Mutating a minibinder against a Hymenobacter cupin domain-containing protein

The target is a cupin domain-containing protein from Hymenobacter, or possibly one domain of it: MDATFLVKVSEKDTEGRCVIFDTLRPEKVGPALHKHDNCDEWFQVLEGEFKFQAGEEIMRLKVGDTLLVPRGTAHAFVKTSEGAGRLIVMHQPAARMEEYFRTASKLKDQSVEGRRALAASYGTQFVGPALKPD

The starting design is an 82-residue minibinder: MKSMKEEAYELAKKYGVKVDKPKNENDEKYLLIEVFIVAIQILRKGLKDKEDEERVEKIARKVLEKLLNSDLFKKEKKVIKL

Predicted starting complex, target first:
């Protein structure tokens, strides 16, 4: 997955109350379907268009659209437009998601098992396949 | 009656954070003000007394500055590649 996360607001800035990322999405790929046991996740599209799944619902979001995914809700997303896309992603509480992403970026064991074990230790469970862009 | 984005600009003024006027309704800074409003609602959950309120106000100002101030973004670029 070729994704870049810019930490706009660190969990340290908010005493763990939230964390805010600006994530750059150059490819029409996204994470596998997953859920967070320990935080709600909020999205805003800054650039491009994205297909989202939240629970059973499929929806398409364009610049300015937002989506709140409550904790425990399975979700995934994928860029559907040409060119780079960008999302604001906020976790509430921060739930150490910044640490998770940083640790994942340095993980030497890139097997599916290794990545999923790391995710699980931070409260993230993969529960299904990634979305296709169309 | 004020729109949510007009309220966000008033909050920015209250916190002493300069926010340039947007070029259009999809201007990135204009969109990020909505992010700030959502963040403030989160930060104010569970407030119980005046000391917590002052603490949350300090945090909120830092959040707004980091969301909107380009000089802060250049100094605090933390990039994580997955």
């Amino acid at each position: 997955m070729d994704a870049t996360f810019l930490v706009k607001v660190s969990e340290k800035d908010t005493e763990g109350r939230c964390v805010i990322f600006d994530t750059l999405r150059p490819e029409k790929v996204g994470p596998a379907l997953h859920k967070h046991d320990n935080c709600d996740e909020w999205f805003q599209v800054l650039e491009g268009e994205f297909k989202f799944q939240a629970g059973e619902e499929i929806m398409r979001l364009k610049v300015g659209d937002t989506l709140l995914v409550p904790r425990g809700t399975a979700h995934a997303f994928v860029k559907t437009s040409e060119g780079a896309g960008r999302l604001i992603v906020m976790h509430q509480p921060a739930a150490r998601m910044e640490e998770y992403f940083r640790t994942a970026s340095k993980l030497k064991d890139q097997s599916v098992e290794g990545r999923r074990a790391l995710a699980a230790s931070y409260g993230t469970q993969f529960v299904g396949p990634a979305l296709k862009p169309d | 009656m004020k729109s949510m984005k007009e309220e966000a600009y008033e909050l920015a003024k209250k916190y002493g954070v300069k926010v340039d006027k947007p070029k259009n309704e999809n201007d990135e800074k204009y969109l990020l003000i909505e992010v700030f409003i959502v963040a403030i609602q989160i930060l104010r959950k569970g407030l119980k007394d005046k000391e917590d309120e002052e603490r949350v106000e300090k945090i909120a100002r830092k959040v707004l500055e980091k969301l909107l101030n380009s000089d802060l973004f250049k100094k605090e670029k933390k990039v994580i590649k997955l």

Every structure and binding outcome here comes from a model, and none has been measured.

1. We begin with L31Q/K78E/I80Y in the binder. L31 rests on the target's L46, K78 on its V7, and I80, in the binder's strand, on its V7, F101 and R102. The mutant is predicted to impair binding, so the starting design remains the running best. The old contacts survive, but E78 sits near the target's like-charged E98, and Q31 puts a polar group against a leucine. Either could cost something, as could the bulkier Y80.

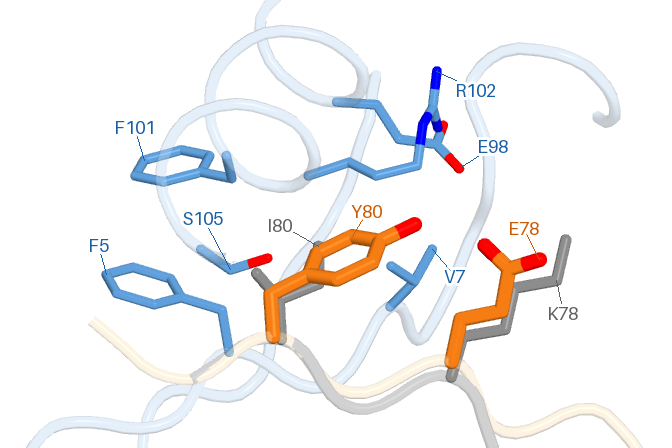
I80Y and K78E near the target's F5, V7, E98, F101 and R102, with old side chains gray, new ones orange and target residues blue. Dashes in these pictures mark polar contacts in a single prediction; the text follows the consensus of the predictions, so the two can differ.

2. Next comes A39V/L43F/L82I. The binder's A39 touches the target's M90, L43 its T14 and R17, and L82 its F5, F101, A104 and S105. Together the mutations are predicted to be harmless, though no gain, and we leave them behind. V39 still meets M90, F43 adds the target's C18 but loses a hydrogen bond to R17, and I82 gives up A104. These hydrophobic swaps seem to preserve the fit.

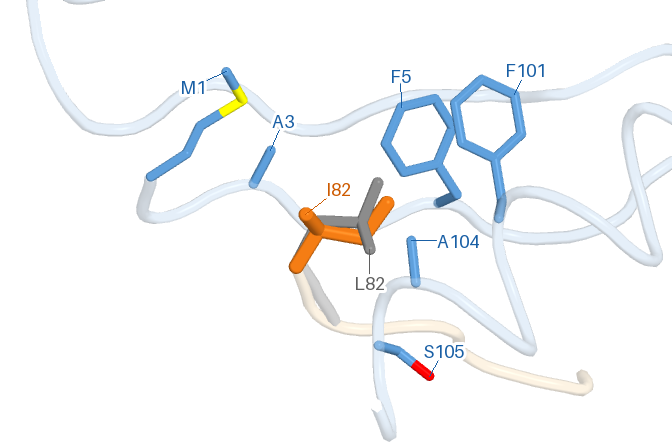
L82I beside the target's A3, F5, F101, A104 and S105.

3. I80K changes only the strand residue that lies against the target's V7, F101 and R102. By the model, this mutant is less likely to bind, and it is dropped. K80 holds no lasting contact, and the binder's K78 and L82 lose their backbone hydrogen bonds to the target's V7 and A3. A charge on this largely hydrophobic patch apparently undoes the pairing of the strands.

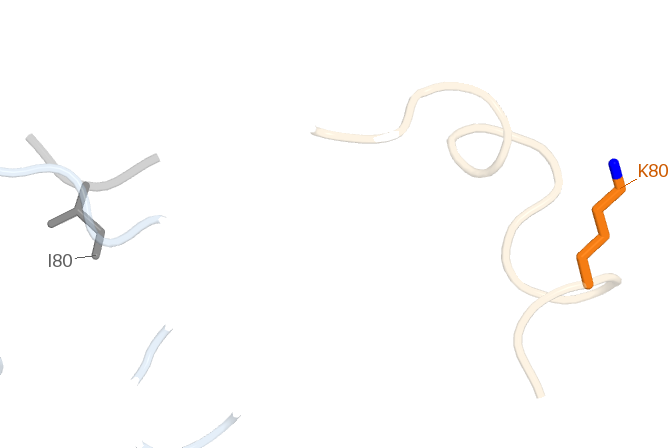
I80K, with the old binder superimposed on the new pose.

4. N69E/L72G/K77E alters the loop before the binder's strand. N69 and L72 have no regular partner, while K77 touches the target's L6. The mutant outperforms the start by a wide margin in silico and becomes the running best. E69 and E77 form hydrogen bonds, involving backbone, with the target's K8 and R102, and the binder's unchanged F73 now settles against the target's T4, L6 and D22. Glycine may let the loop bend into place, and the added negative charge may suit K8 and R102, but we cannot credit any one mutation.

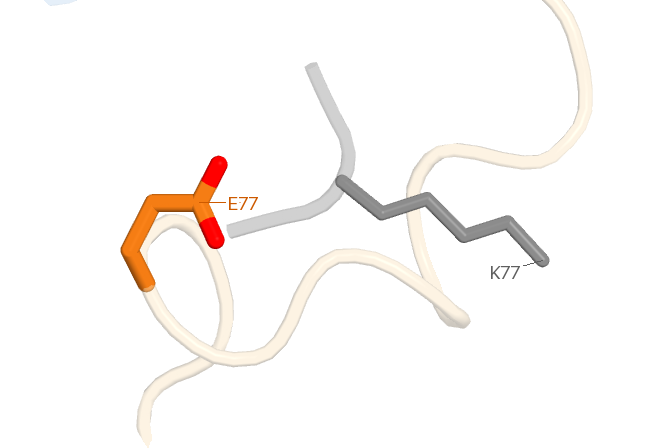
K77E, with the old binder overlaid on the new pose.

5. Now take I40Y, at a position in the binder's second helix that does not engage the target. It is predicted to improve binding, and we carry it forward. Y40 does not engage the target either, and the binder's L43 loses a hydrogen bond to the target's R17. The contacts do not explain the gain; an effect on the binder's own fold is possible.

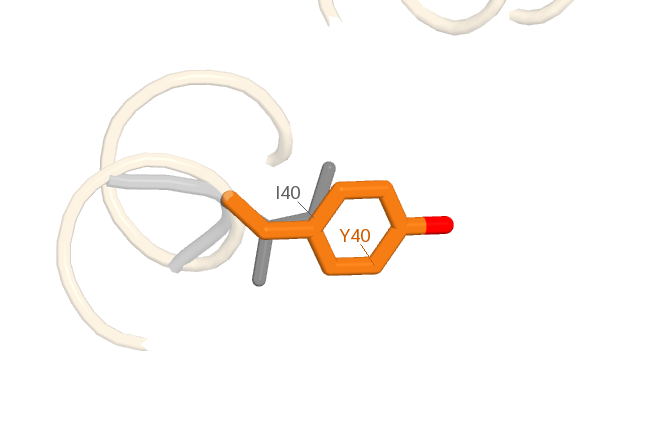
I40Y, with no target residue near enough to draw.

6. In A39M/R55E/V63W, the binder's A39 starts against the target's M90, R55 in a salt bridge with its E15, and V63 against its V9. The mutations are predicted to be very harmful and are discarded. The binder shifts, none of the new residues holds on to the target, and the salt bridge from the binder's E28 to the target's R86 goes too. Larger side chains at 39 and 63 may simply not fit, though the charge reversal is mixed in.

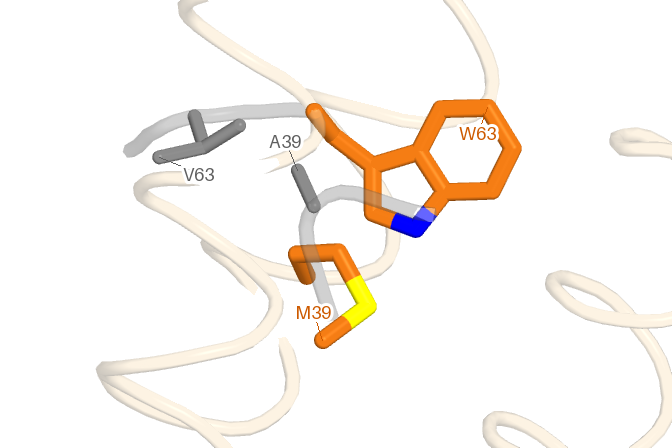
V63W and A39M, with the old binder superimposed on the new pose.

7. Consider G72A/F73H/V79Y. G72 grazes the target's L6, F73 covers its T4, L6, D22 and L24, and V79 skims its T4, F5 and L6. Predicted binding hardly moves, and the running best stands. A72 and H73 are out of contact, but Y79 lies on the target's T4 and L6, and the binder's D71 forms a salt bridge with the target's K8. The new contacts may make up for the lost ones.

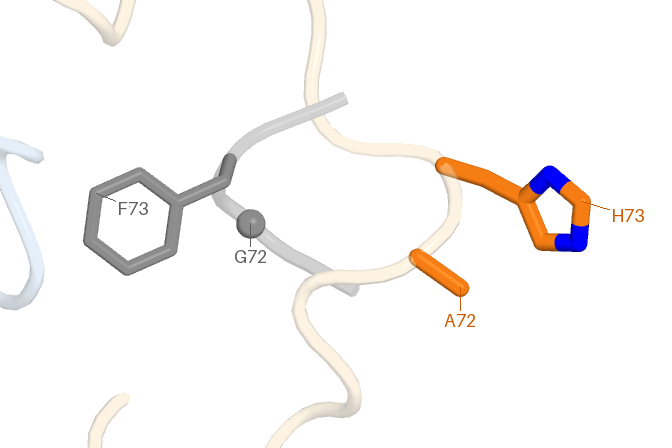
F73H and G72A, with the old binder overlaid on the new pose.

8. With V38W/L43D/K66Y, we replace the binder residues that meet the target's W42 and M90, its T14 and R17, and its D13, respectively. The model makes this mutant far less likely to bind, so we move on without it. The binder slides, and all three new side chains are disengaged. Added bulk, a charge in place of leucine and the lost salt bridge to D13 are all plausible causes.

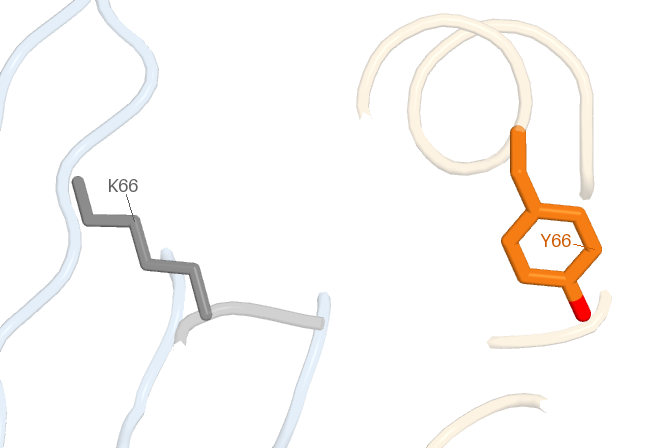
K66Y, with the old binder superimposed on the new pose.

9. E34Y/I42W/E69Y brings in aromatic rings. The binder's E34 brushes the target's Q44, G64 and T66, I42 touches its R17 and Q92, and E69 hydrogen-bonds to its K8. The mutant underperforms the running best in silico and is set aside. Y34 reaches the target's W42 and T66, and the binder's new W42 meets the target's W42, L68, M90 and Q92, while Y69 loses K8. More contact need not mean a better fit: crowding or the lost hydrogen bond may outweigh it.

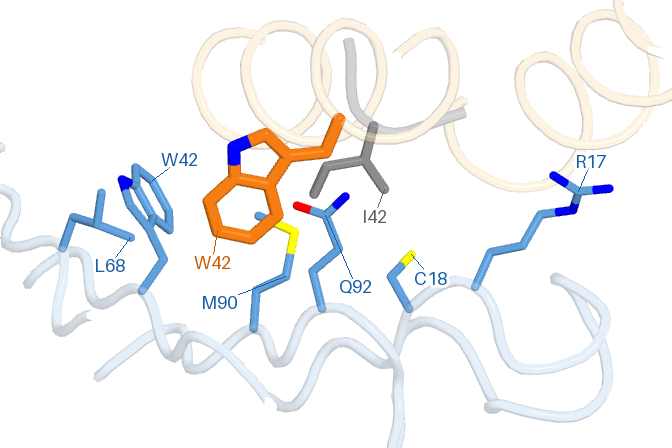
The binder's I42W among the target's R17, W42, L68, M90 and Q92.

10. L82I returns alone, at the binder's last residue, which nestles among the target's F5, F101, A104 and S105. The change is predicted to be neutral and is not kept. I82 lets go of A104 and S105 but retains both phenylalanines and the backbone hydrogen bond to the target's A3, which suggests that these matter more.

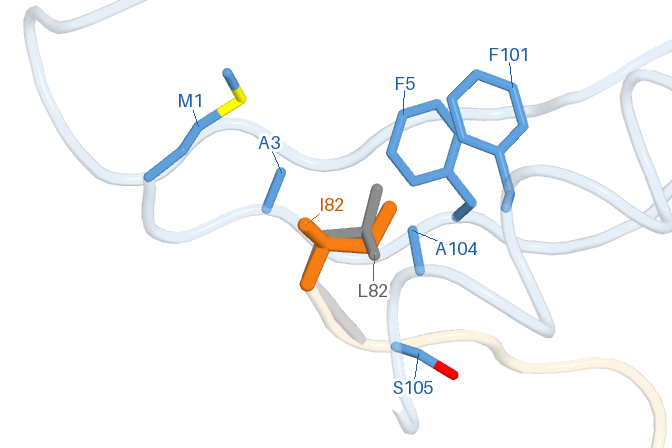
L82I with the target's A3, F5, F101, A104 and S105.

11. In A8G/I42V/E51K, only the binder's I42 is at the interface, against the target's R17 and Q92. The combination is predicted to be helpful, and it becomes the running best. V42 keeps just Q92, while G8 and K51 stay clear of the target. A smaller residue at 42 may let the helix seat more comfortably, but no new contact accounts for the gain, and the other mutations could act indirectly.

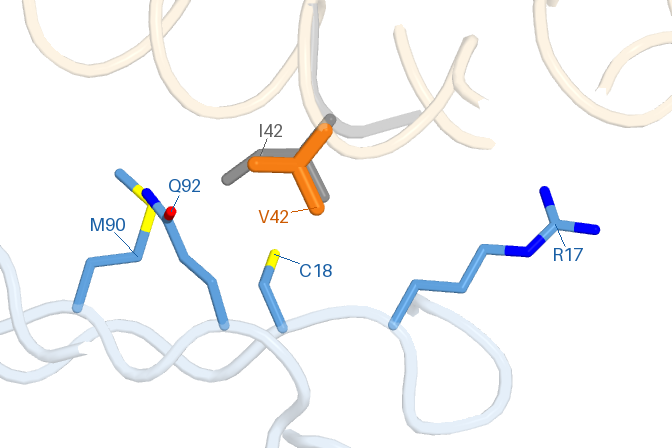
I42V near the target's R17, C18, M90 and Q92.

12. N26K changes a binder loop residue that leans on the target's V63. In silico it performs about as well as the running best, which stays. K26 leans on the same valine, so this contact probably does not depend on asparagine's amide.

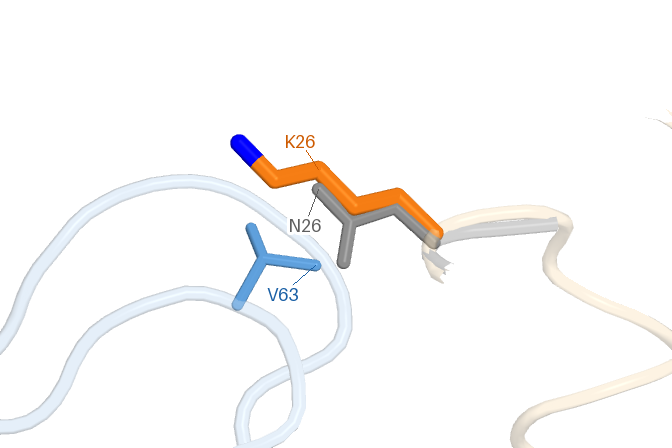
N26K beside the target's V63.

13. V63Q concerns the binder's own V63, in its third helix, which faces the target's V9. It is predicted to impair binding, and valine stays. Q63 still meets V9 and also reaches the target's T14, while the binder's L43 loses T14. A longer, polar side chain likely suits this hydrophobic spot poorly and disturbs its neighbors.

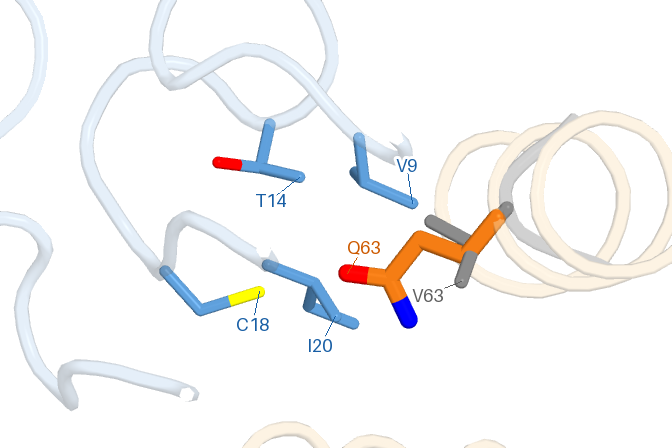
The binder's V63Q among the target's V9, T14, C18 and I20.

14. R55I removes an arginine that forms a salt bridge with the target's E15 but also lies near its positive R17. The model finds the mutant about equally likely to bind, and we do not adopt it. I55 only skims those two residues. Perhaps the lost attraction and the lost repulsion roughly cancel.

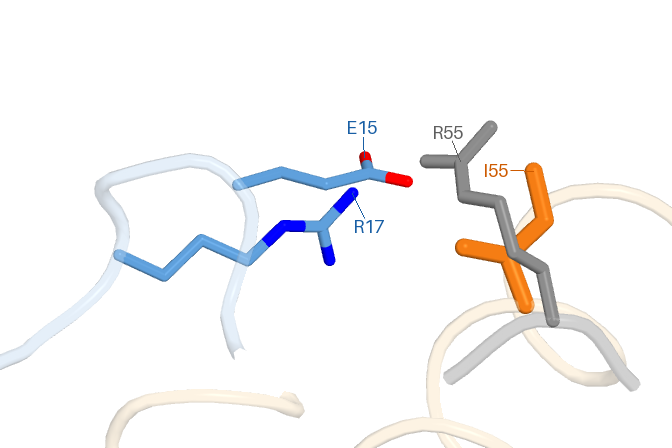
R55I beside the target's E15 and R17.

15. Next is N26I/V38W/I59T. N26 touches the target's V63, V38 its W42 and M90, and I59 its T14 and E15. The set is predicted to be harmful and goes no further. I26 keeps its contact, T59 loses E15, and W38 this time stays engaged, adding the target's L68 and a hydrogen bond to its Q92. Tryptophan can evidently be modelled here, but its bulk may carry a cost, as may the smaller, polar T59.

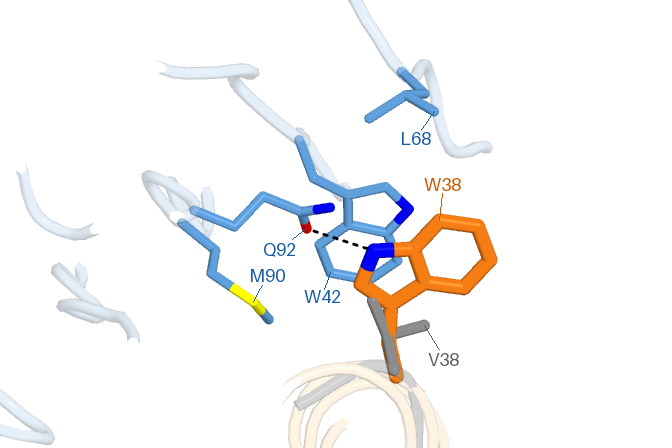
V38W among the target's W42, L68, M90 and Q92.

16. In E28D/L31M/K66W, E28 and K66 start in salt bridges with the target's R86 and D13, and L31 lies on its L46 and G64. This mutant underperforms badly in silico, leaving the running best in place. D28 keeps its bridge and M31 still reaches L46, but W66 touches D13 with no charge to pair. The binder's L32 and K62 also lose the target's L46 and D13. Both mutants that replace K66 fare very poorly, which hints that its charge matters, though neither isolates it.

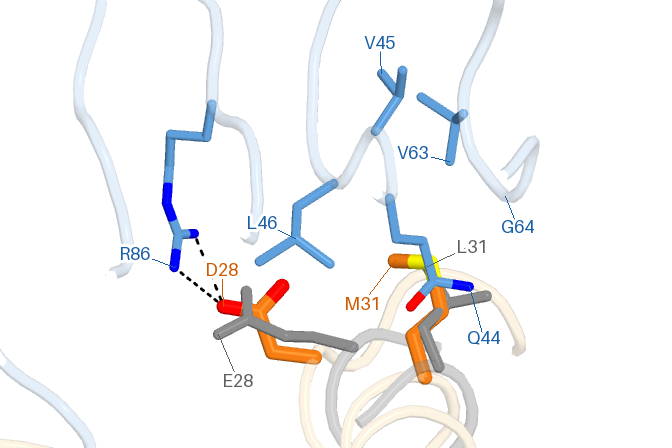
L31M and E28D near the target's Q44, L46, V63, G64 and R86.

17. A39Y puts a ring where the binder's alanine meets the target's M90. It is predicted to impair binding severely and is not kept. The binder takes a different pose, with Y39 off the target. Valine was tolerated here, and methionine was part of another large loss, so the likely explanation is that only a small side chain fits.

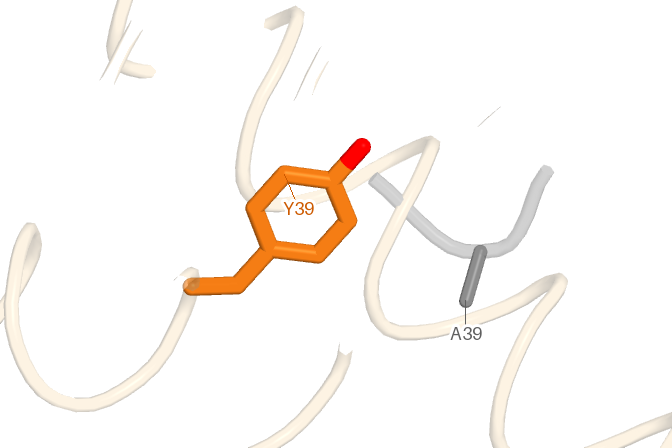
A39Y, with the old binder overlaid on the new pose.

18. R55E, on its own, reverses the charge that sits by the target's E15 and R17. The mutation is predicted to be harmless, with no benefit, and arginine remains. E55 makes no lasting contact. As with isoleucine, the salt bridge seems dispensable, which points toward A39M or V63W as the trouble in mutant 6.

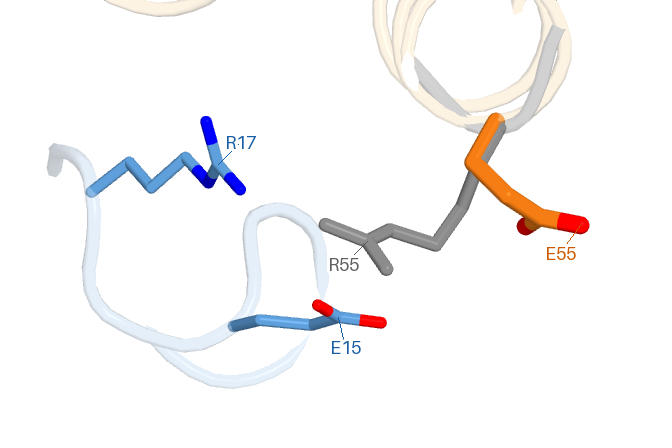
R55E with the target's E15 and R17.

19. Take E28K/V35I/L67V. E28 pairs with the target's R86, V35 sits among its I20, W42 and I88, and L67 covers its V9 and I20. By the model, binding becomes less likely, and the running best holds. K28 finds a salt bridge with the target's E47 but now has a like charge in R86 nearby. I35 adds the target's M90, while the shorter V67 loses V9 and I20. That lost hydrophobic contact and the repulsion are both reasonable suspects.

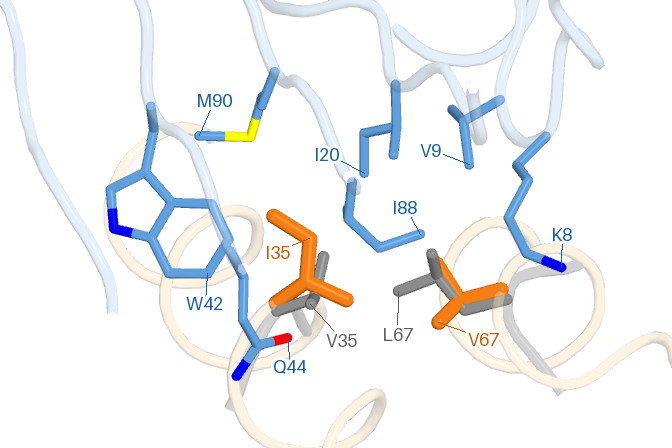
V35I and L67V near the target's V9, I20, W42, I88 and M90.

The best design overall is mutant 11, carrying A8G/I40Y/I42V/E51K/N69E/L72G/K77E. It far outperforms the start in silico, and its interface is predicted with confidence: MKSMKEEGYELAKKYGVKVDKPKNENDEKYLLIEVFIVAYQVLRKGLKDKKDEERVEKIARKVLEKLLESDGFKKEEKVIKL

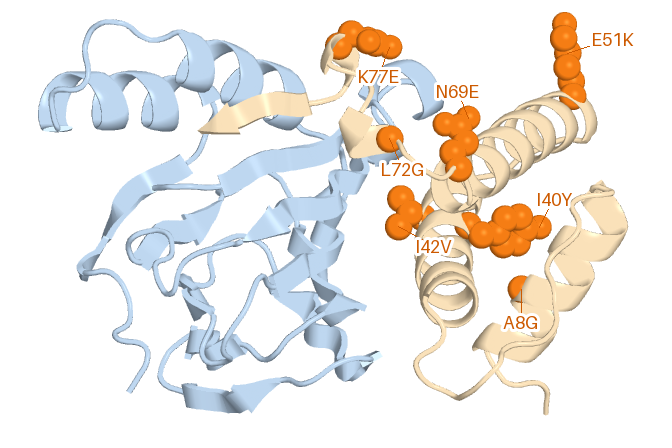
The final complex, with the target pale blue, the binder pale orange and side chains that differ from the start as orange spheres.

So what does this target want? The predictions favor a helix that lays modest hydrophobic side chains on its sheet: the binder's L31, L32, V35, V38 and A39 against the target's I20, W42, L46, I88 and M90. Position 39 should stay small, and the best design has valine at 42. The next helix does best with hydrophobic V63 and L67 over the target's V9.

They also favor a strand that pairs with the target's backbone at A3, F5 and V7, with isoleucine at binder position 80 and leucine or isoleucine at 82 against the target's F101. The loop leading into it gains most with E69, G72 and E77 together. The binder's E28 and K66, opposite the target's R86 and D13, look worth keeping, although they were changed only alongside other residues. Positions 26 and 55 appear permissive.

The clearest things to avoid are a large residue at 39, lysine at 80 and glutamine at 63. Every mutant that adds tryptophan to the helical interface also loses predicted binding, even when it gains contacts.